# Mutations in a nanobody designed against a DUF5615 protein

Target, a DUF5615 domain-containing protein from Terriglobia: MIALLLDQGLAPGAAAILRERGFDAIHVIEIGLDRADDSDILAAARLQNRTCVTLDHDFHTHLAVAGQGRPSVILLRIEGLVAAEQADLIGSICINCDALLTEGAAVSADGRSLRVRRLPLR

Starting nanobody (VHH): EVQLVESGGGQVETGGSLRLSCQASGSISSIHRRAWFRQRPGKEREFVATIFDVFDITTYGSSVKGRFTISRDNAKSTVYLQMNSLKPEDTAVYYCYAYSGSRKSWGQGTQVTVSS

Here is the predicted structure of the unmutated complex.
Amino acid sequence: MIALLLDQGLAPGAAAILRERGFDAIHVIEIGLDRADDSDILAAARLQNRTCVTLDHDFHTHLAVAGQGRPSVILLRIEGLVAAEQADLIGSICINCDALLTEGAAVSADGRSLRVRRLPLR
Amino acid sequence: EVQLVESGGGQVETGGSLRLSCQASGSISSIHRRAWFRQRPGKEREFVATIFDVFDITTYGSSVKGRFTISRDNAKSTVYLQMNSLKPEDTAVYYCYAYSGSRKSWGQGTQVTVSS
Repeated sequence: MIALLLDQGLAPGAAAILRERGFDAIHVIEIGLDRADDSDILAAARLQNRTCVTLDHDFHTHLAVAGQGRPSVILLRIEGLVAAEQADLIGSICINCDALLTEGAAVSADGRSLRVRRLPLR
Repeated sequence: EVQLVESGGGQVETGGSLRLSCQASGSISSIHRRAWFRQRPGKEREFVATIFDVFDITTYGSSVKGRFTISRDNAKSTVYLQMNSLKPEDTAVYYCYAYSGSRKSWGQGTQVTVSS
């Protein structure tokens, strides 16, 4: 099962809901990274072998510059979600994309479809 | 542009059921998320239920989970909210909502009144 690190763009409540459902999920506020830059969050996720979850489109740029096969990233491209909606969408992506996220992937979701790119990005 | 029209509101006794419908027209192929919100008297608009196209994911607000069901009929471009075991606290104007990329569309609302 994929371990998750939710960035400051996501509700802390989404991590709590995911944990109630059996996911290993933490929010950056829980580990003192609530004011960290994207690169610091990616580094923490990689060191802890966690998939990073974000709303920030700039994560693709950071992944490309890093040129690394980890961490996997889930980018949610939809605004205005409450914590429960975030948790449901993230959990479903983890279940349906488990092998890809384990191997190293960037997954982008807009509520309608998924786009998957294997890491590293060029 | 997306236009949303709600129907099915009305009065019902505590413990009763109603089914709301929301039909979409216009640029419906771009819709990512369909949802229901409600505004109870003197309260802010609050989340009720949503349905995503991806994996047919549904999500419910804690106050309605287990009693309300959101569903869709893509052939009719319609989303439904089945409301069972209604309580006086469910009295509200119910709004249909659609998200299509950066655009947010709201219906005009339909009144649901649950009498004790």

The site on the target comprised a helical face including Glu85, Asp88, Leu89 and Ser92, a loop from Ile78 to Val82, and a loop from Asp110 to Ser113 leading into a strand at Leu114. The nanobody met it mainly through CDR1 and CDR2. Numbering is sequential along each chain and follows no antibody scheme.

All structures and binding changes here were computed, not observed in experiments. Each step was made on, and compared with, the best design up to that point, called the reference.

## Step 1: F55S

The model predicted greatly impaired binding for F55S. In the reference, Phe55 of CDR2 lay against target Ser92, Ile93, Asn96 and Leu114, between helix and strand. The mutant could not be placed reliably, probably because a small polar serine could not cover this partly hydrophobic patch.

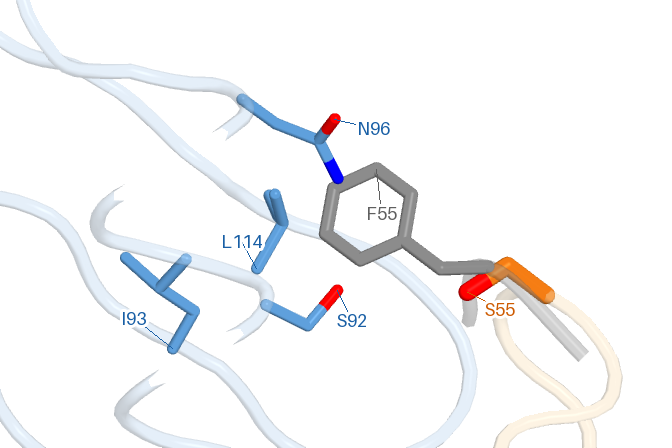
F55S is shown with the old side chain in gray, the new one in orange, and target Ser92, Ile93, Asn96 and Leu114 in blue. Only one of the repeated predictions is pictured each time, with dashes for its possible hydrogen bonds; a bond that most other predictions lack is treated as absent in the text.

## Step 2: R33Y

R33Y loosened the binder's predicted grip considerably. Arg33 of CDR1 had formed a salt bridge with target Glu85 while resting against Ile78 and Leu81. Tyrosine offers nonpolar surface but no positive charge, which may be why no dependable complex emerged.

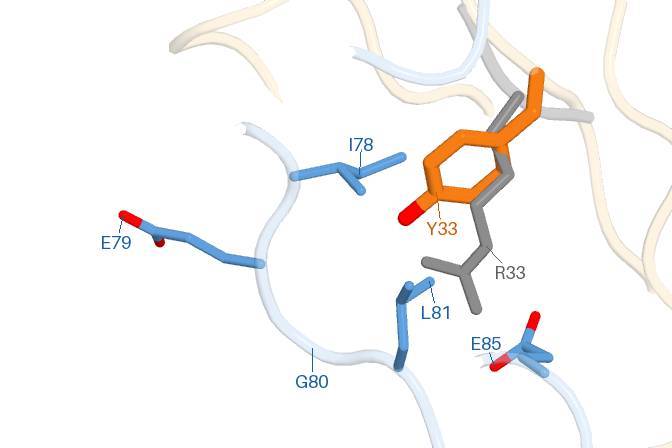
R33Y is laid onto the reference pose beside target Ile78, Leu81 and Glu85.

## Step 3: T59Y

With T59Y introduced, binding was expected to weaken sharply. Thr59 of CDR2 had sat against Ala84, Glu85 and Asp88 on the target helix, hydrogen bonding to Asp88. The mutant's position was uncertain, but a tyrosine ring was plausibly too large for so close an approach.

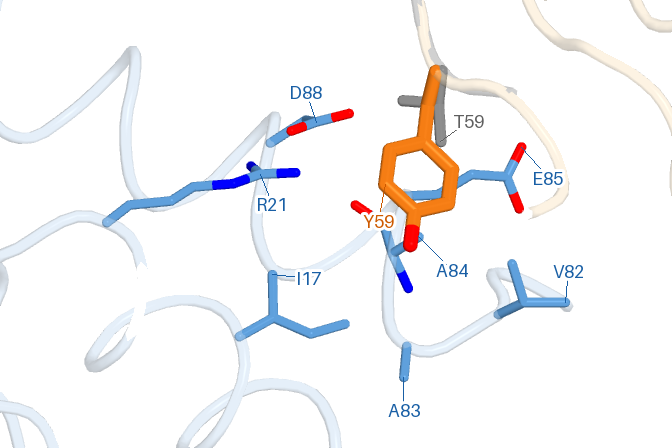
T59Y is overlaid on the reference pose near target Arg21, Ala84, Glu85 and Asp88.

## Step 4: T50M

The prediction classed T50M as strongly affinity-reducing. Thr50 of CDR2 had touched target Glu85 and made a hydrogen bond to it. The methionine variant found no clear binding mode, perhaps because its longer side chain had no hydroxyl to offer the glutamate.

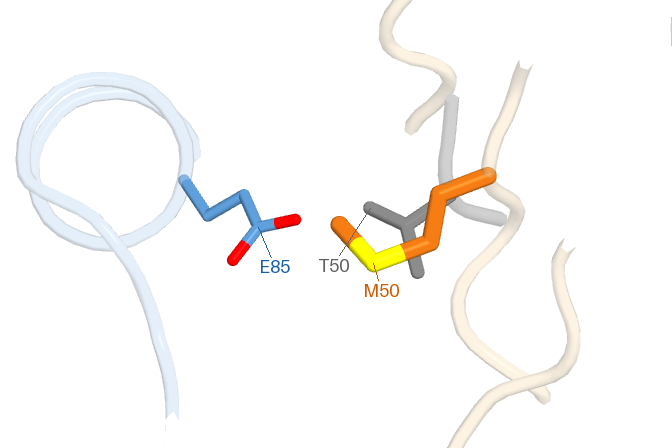
T50M is shown next to target Glu85.

## Step 5: R33H/T58Y

Modelled binding was severely impaired by R33H/T58Y. Binder Arg33 had engaged target Ile78, Leu81 and Glu85, whereas Thr58 only grazed Asp88. Histidine is shorter than arginine and mostly neutral, making it a reasonable suspect, but the mutations were not separated and gave no trustworthy structure.

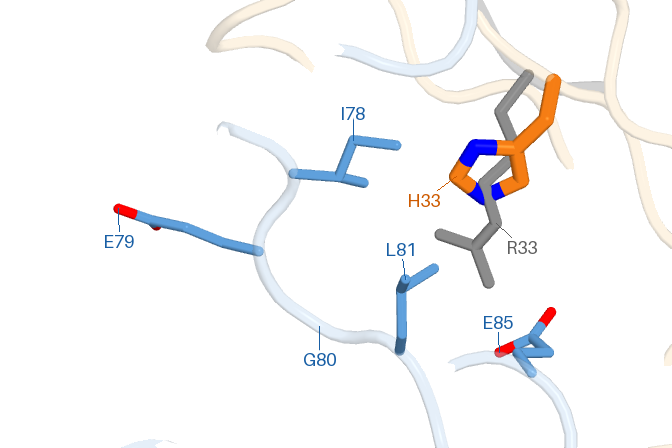
R33H is shown with target Ile78, Leu81 and Glu85.

## Step 6: T50Y/I57Y

Altering the binder with T50Y/I57Y left its computed grip far looser. The pair replaced Thr50, a hydrogen-bond partner of target Glu85, and Ile57, which lay against target Asp88, Leu89 and Ser92. The large rings may have crowded the helix, although the placement was unresolved and neither could be blamed alone.

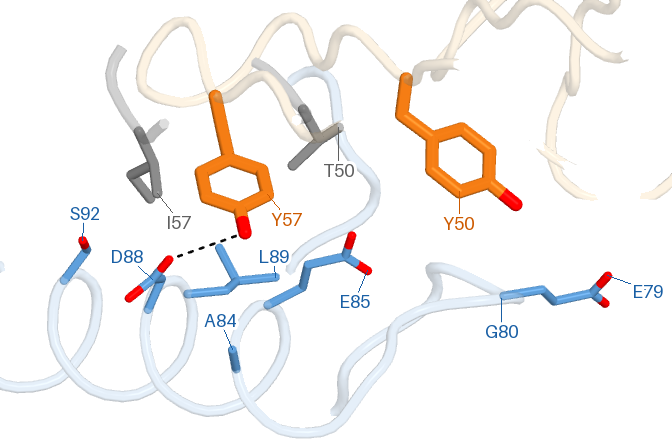
T50Y/I57Y is shown with target Glu85, Asp88, Leu89 and Ser92.

## Step 7: S29E

When S29E was introduced, predicted binding stayed about the same. Ser29 of CDR1 hydrogen bonded to target Arg112 through its backbone, and Glu29 did likewise, which probably explains the tolerance. The new charge formed no salt bridge with the arginine. Elsewhere, binder Phe55 lost contact with target Ile93. The starting design remained the reference.

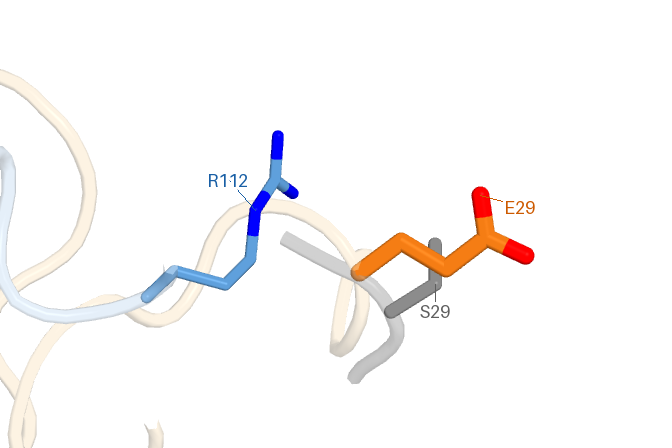
S29E is shown beside target Arg112.

## Step 8: V54L

The model classed V54L as affinity-enhancing, and the mutant became the reference. Like valine, Leu54 of CDR2 made a backbone-to-backbone hydrogen bond with target Gly111 and lay along Gly111, Arg112, Ser113 and Leu114. Binder Phe55 lost its contact with target Ile93. Leucine's extra reach may have filled the space more snugly, but the contacts alone did not explain the gain.

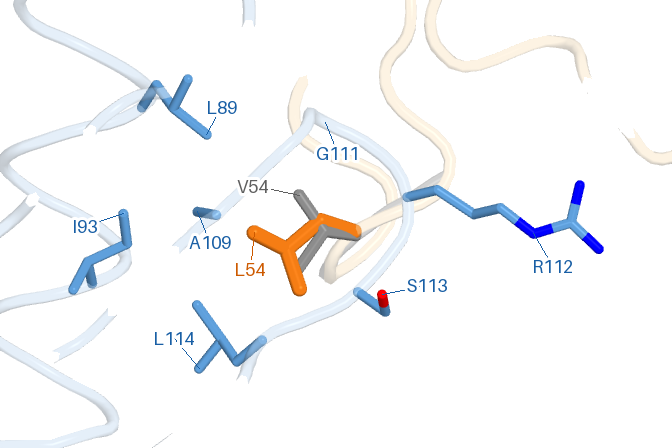
V54L is shown with target Leu89, Ile93 and the stretch from Gly111 to Leu114.

## Step 9: F55D/T58V

For F55D/T58V, the model returned much poorer binding. Binder Phe55 had covered target Ser92, Asn96 and Leu114, while Thr58 hardly reached Asp88. No reliable complex was obtained. Replacing the ring with a carboxylate seemed the likelier cause, given F55S, though a share for T58V could not be excluded.

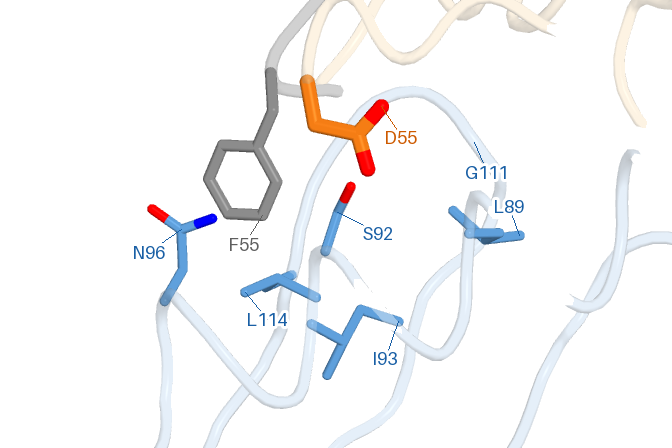
F55D is laid onto the reference pose near target Ser92, Ile93, Asn96 and Leu114.

## Step 10: F52L/T58I

F52L/T58I tightened the predicted grip, and both mutations joined V54L in the reference. Phe52 of CDR2 had contacted target Ile78, Leu81, Glu85, Leu89 and Gly111, of which Leu52 kept only Leu89. Ile58, like threonine, merely brushed target Asp88. Binder His32 exchanged its contact with target Asp110 for one with Gly111.

The reduced contact at position 52 offered no obvious explanation. A smaller side chain might have let its neighbours settle, or isoleucine might have steadied CDR2, but neither mutation was tested alone.

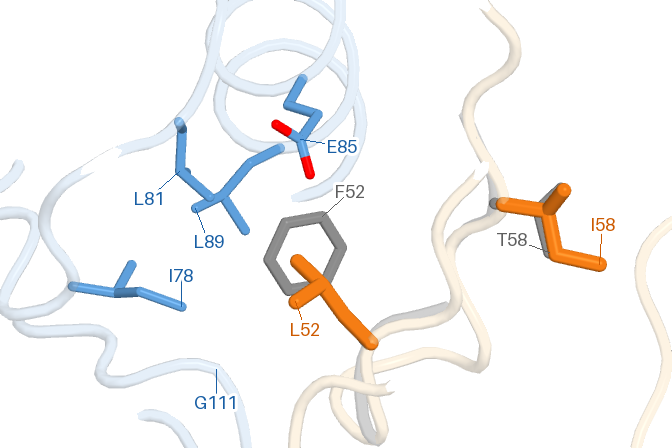
F52L/T58I is shown with target Ile78, Leu81, Glu85, Leu89 and Gly111.

## Step 11: D53N

With D53N in place, binding was expected to stay about the same, and the mutation was not kept. Both Asp53 and Asn53 of the binder hydrogen bonded to target Gly111 from main chain to main chain. Such a bond needs no particular side chain, which suggests why the charge mattered little.

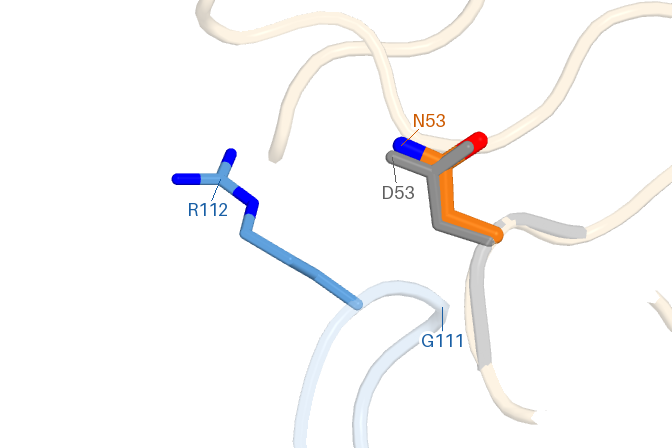
D53N is shown beside target Gly111 and Arg112.

## Step 12: R33K

R33K was predicted to be strongly affinity-reducing. Binder Lys33 retained the salt bridge with target Glu85 but lost arginine's packing against Ile78 and Leu81, while binder His32 regained contact with target Asp110. Positive charge alone therefore seemed insufficient. Arginine's length and flat guanidinium group probably let it cover the hydrophobic loop residues while also reaching the glutamate.

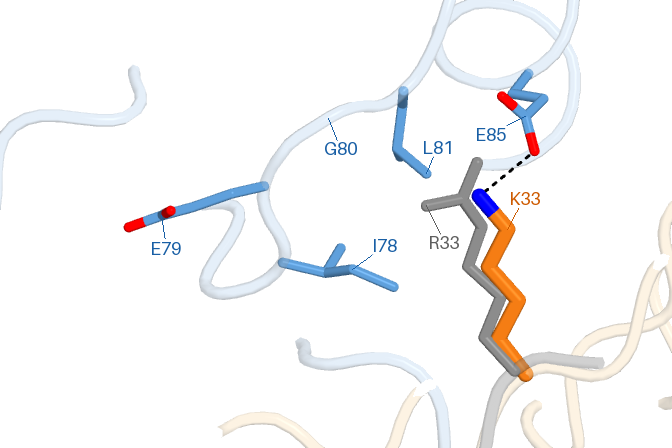
R33K is shown with target Ile78, Leu81 and Glu85.

## Step 13: F55S

On the updated reference, the model's result for F55S was heavily impaired binding. Binder Phe55 here touched target Ser92, Ile93, Asn96 and Leu114, and the serine variant again had no well-defined placement. The mutations adopted since step 1 had apparently not made the ring dispensable.

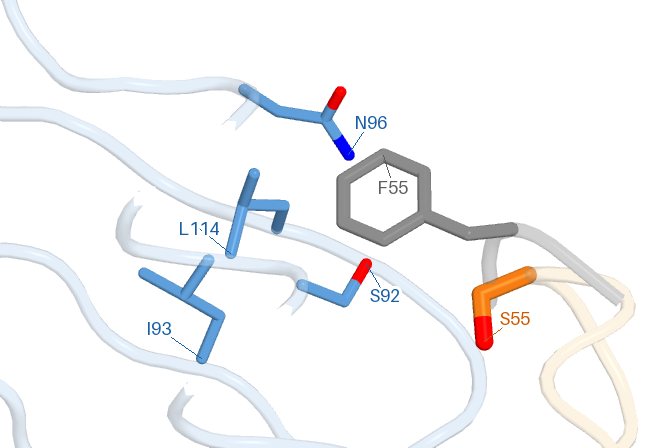
F55S is shown with target Ser92, Ile93, Asn96 and Leu114.

## Step 14: L52Y

Changing the binder by L52Y greatly loosened its modelled hold. Leu52 had rested against target Leu89, and the tyrosine variant could not be positioned with confidence. Phenylalanine had been accommodated here earlier, so the ring alone was an unlikely explanation. The added hydroxyl may have been too long or too polar for the space.

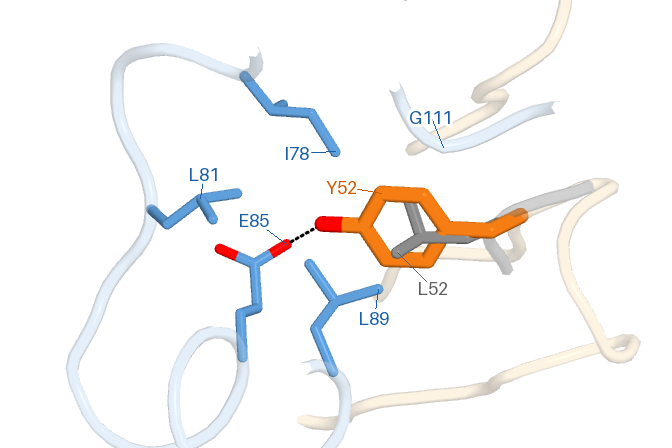
L52Y is shown among target Ile78, Leu81, Glu85, Leu89 and Gly111.

## Step 15: R33K/L54V

Once R33K/L54V was introduced, predicted binding became far weaker. The pair removed the arginine facing target Ile78, Leu81 and Glu85 and restored valine beside the target's Gly111 loop, leaving no convincing complex. R33K had been very costly alone and valine had fared worse than leucine, so both probably contributed.

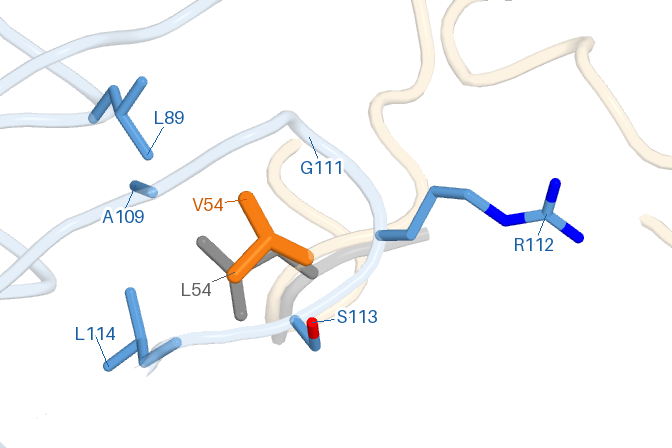
L54V is shown with target Gly111, Arg112, Ser113 and Leu114.

## Step 16: H32D/K104R

The calculation classed H32D/K104R as roughly affinity-neutral, and the reference was unchanged. His32 of CDR1 had touched target Gly111 and Arg112. Asp32 kept the Gly111 contact but sat near the like charge of target Asp110, while binder Leu52 gained contact with Gly111. Neither residue at CDR3 position 104 consistently reached the target. Any repulsion was presumably mild or offset.

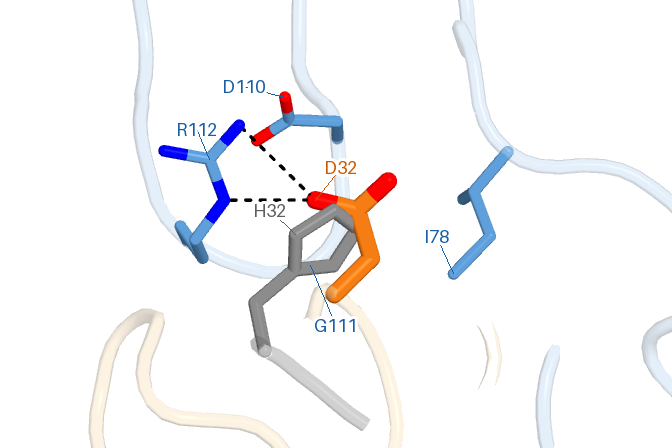
H32D is shown near target Asp110, Gly111 and Arg112.

## Step 17: H32P

The model gave greatly impaired binding for H32P. Binder His32 had lain against target Gly111 and Arg112, and the mutant's binding mode was unclear. Since aspartate had been tolerated alongside K104R, the trouble probably lay with proline itself, which restricts the backbone and could have distorted CDR1 next to Arg33.

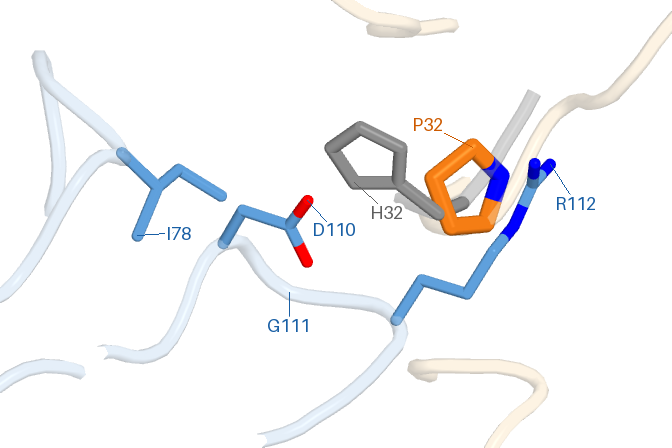
H32P is overlaid on the reference pose near target Asp110, Gly111 and Arg112.

## Step 18: R33N

R33N made the binder's predicted grip much looser. Asn33 formed no salt bridge with target Glu85 and only skimmed Ile78 and Leu81, though binder His32 picked up contact with target Asp110. The short, neutral amide seemed to supply neither the charge nor the reach of arginine.

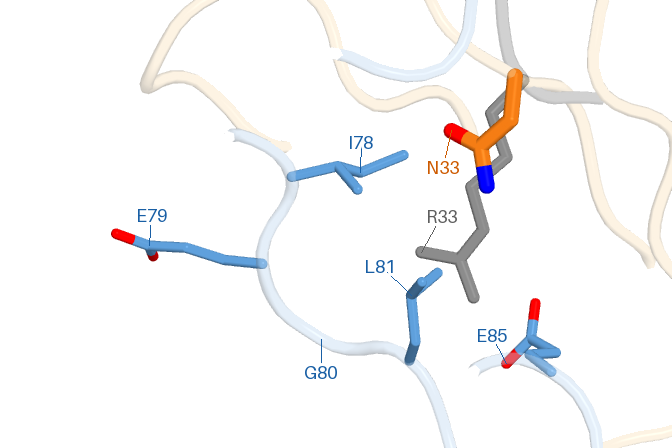
R33N is shown with target Ile78, Leu81 and Glu85.

## Step 19: L52D

With L52D introduced, binding was expected to fall steeply. Binder Leu52 had made a hydrophobic contact with target Leu89, and no credible arrangement was found for the mutant. Burying a carboxylate there, not far from target Glu85, was probably unfavorable.

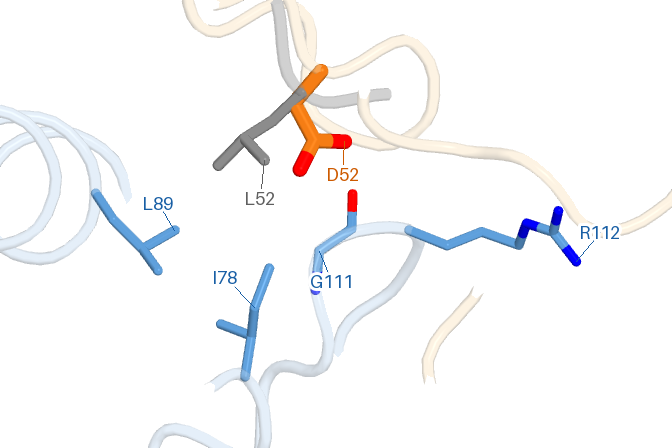
L52D is laid onto the reference pose near target Ile78, Leu89, Gly111 and Arg112.

## The resulting design: F52L/V54L/T58I

Best design overall: EVQLVESGGGQVETGGSLRLSCQASGSISSIHRRAWFRQRPGKEREFVATILDLFDIITYGSSVKGRFTISRDNAKSTVYLQMNSLKPEDTAVYYCYAYSGSRKSWGQGTQVTVSS

This design carried V54L from step 8 and F52L/T58I from step 10, all in CDR2. It was predicted to bind far better than the starting nanobody, with moderate confidence in the modelled interface.

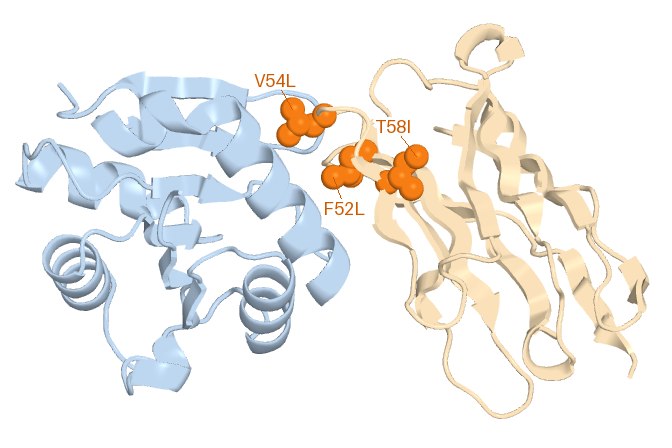
The whole final complex is shown with the target in pale blue, the binder in pale orange, and the side chains changed by F52L/V54L/T58I as orange spheres.

## What the predictions favored

The predictions favored a binder that surrounded target Glu85 with polar partners and covered the hydrophobic surface nearby. Binder Arg33 did both, pairing with Glu85 while lying against Ile78 and Leu81, and even lysine was a poor substitute. Small hydroxyl-bearing side chains suited binder positions 50 and 59, where threonines hydrogen bonded to target Glu85 and Asp88 respectively.

Elsewhere in CDR2, the favored packing was hydrophobic: Phe55 between the target's helix and Leu114, leucine in preference to valine at 54, and a nonpolar residue at 52 facing target Leu89. The advantage of Leu52 was seen only together with Ile58. Binder Ile57, Phe47 and Tyr99 also touched the target but were never varied individually.

Binder positions 29 and 53 held the target's Gly111–Arg112 loop through their backbones and tolerated the substitutions tried. The changes to avoid, by these predictions, were replacing Arg33, enlarging Thr50 or Thr59, and introducing a small polar residue at 55, tyrosine or aspartate at 52, or proline at 32.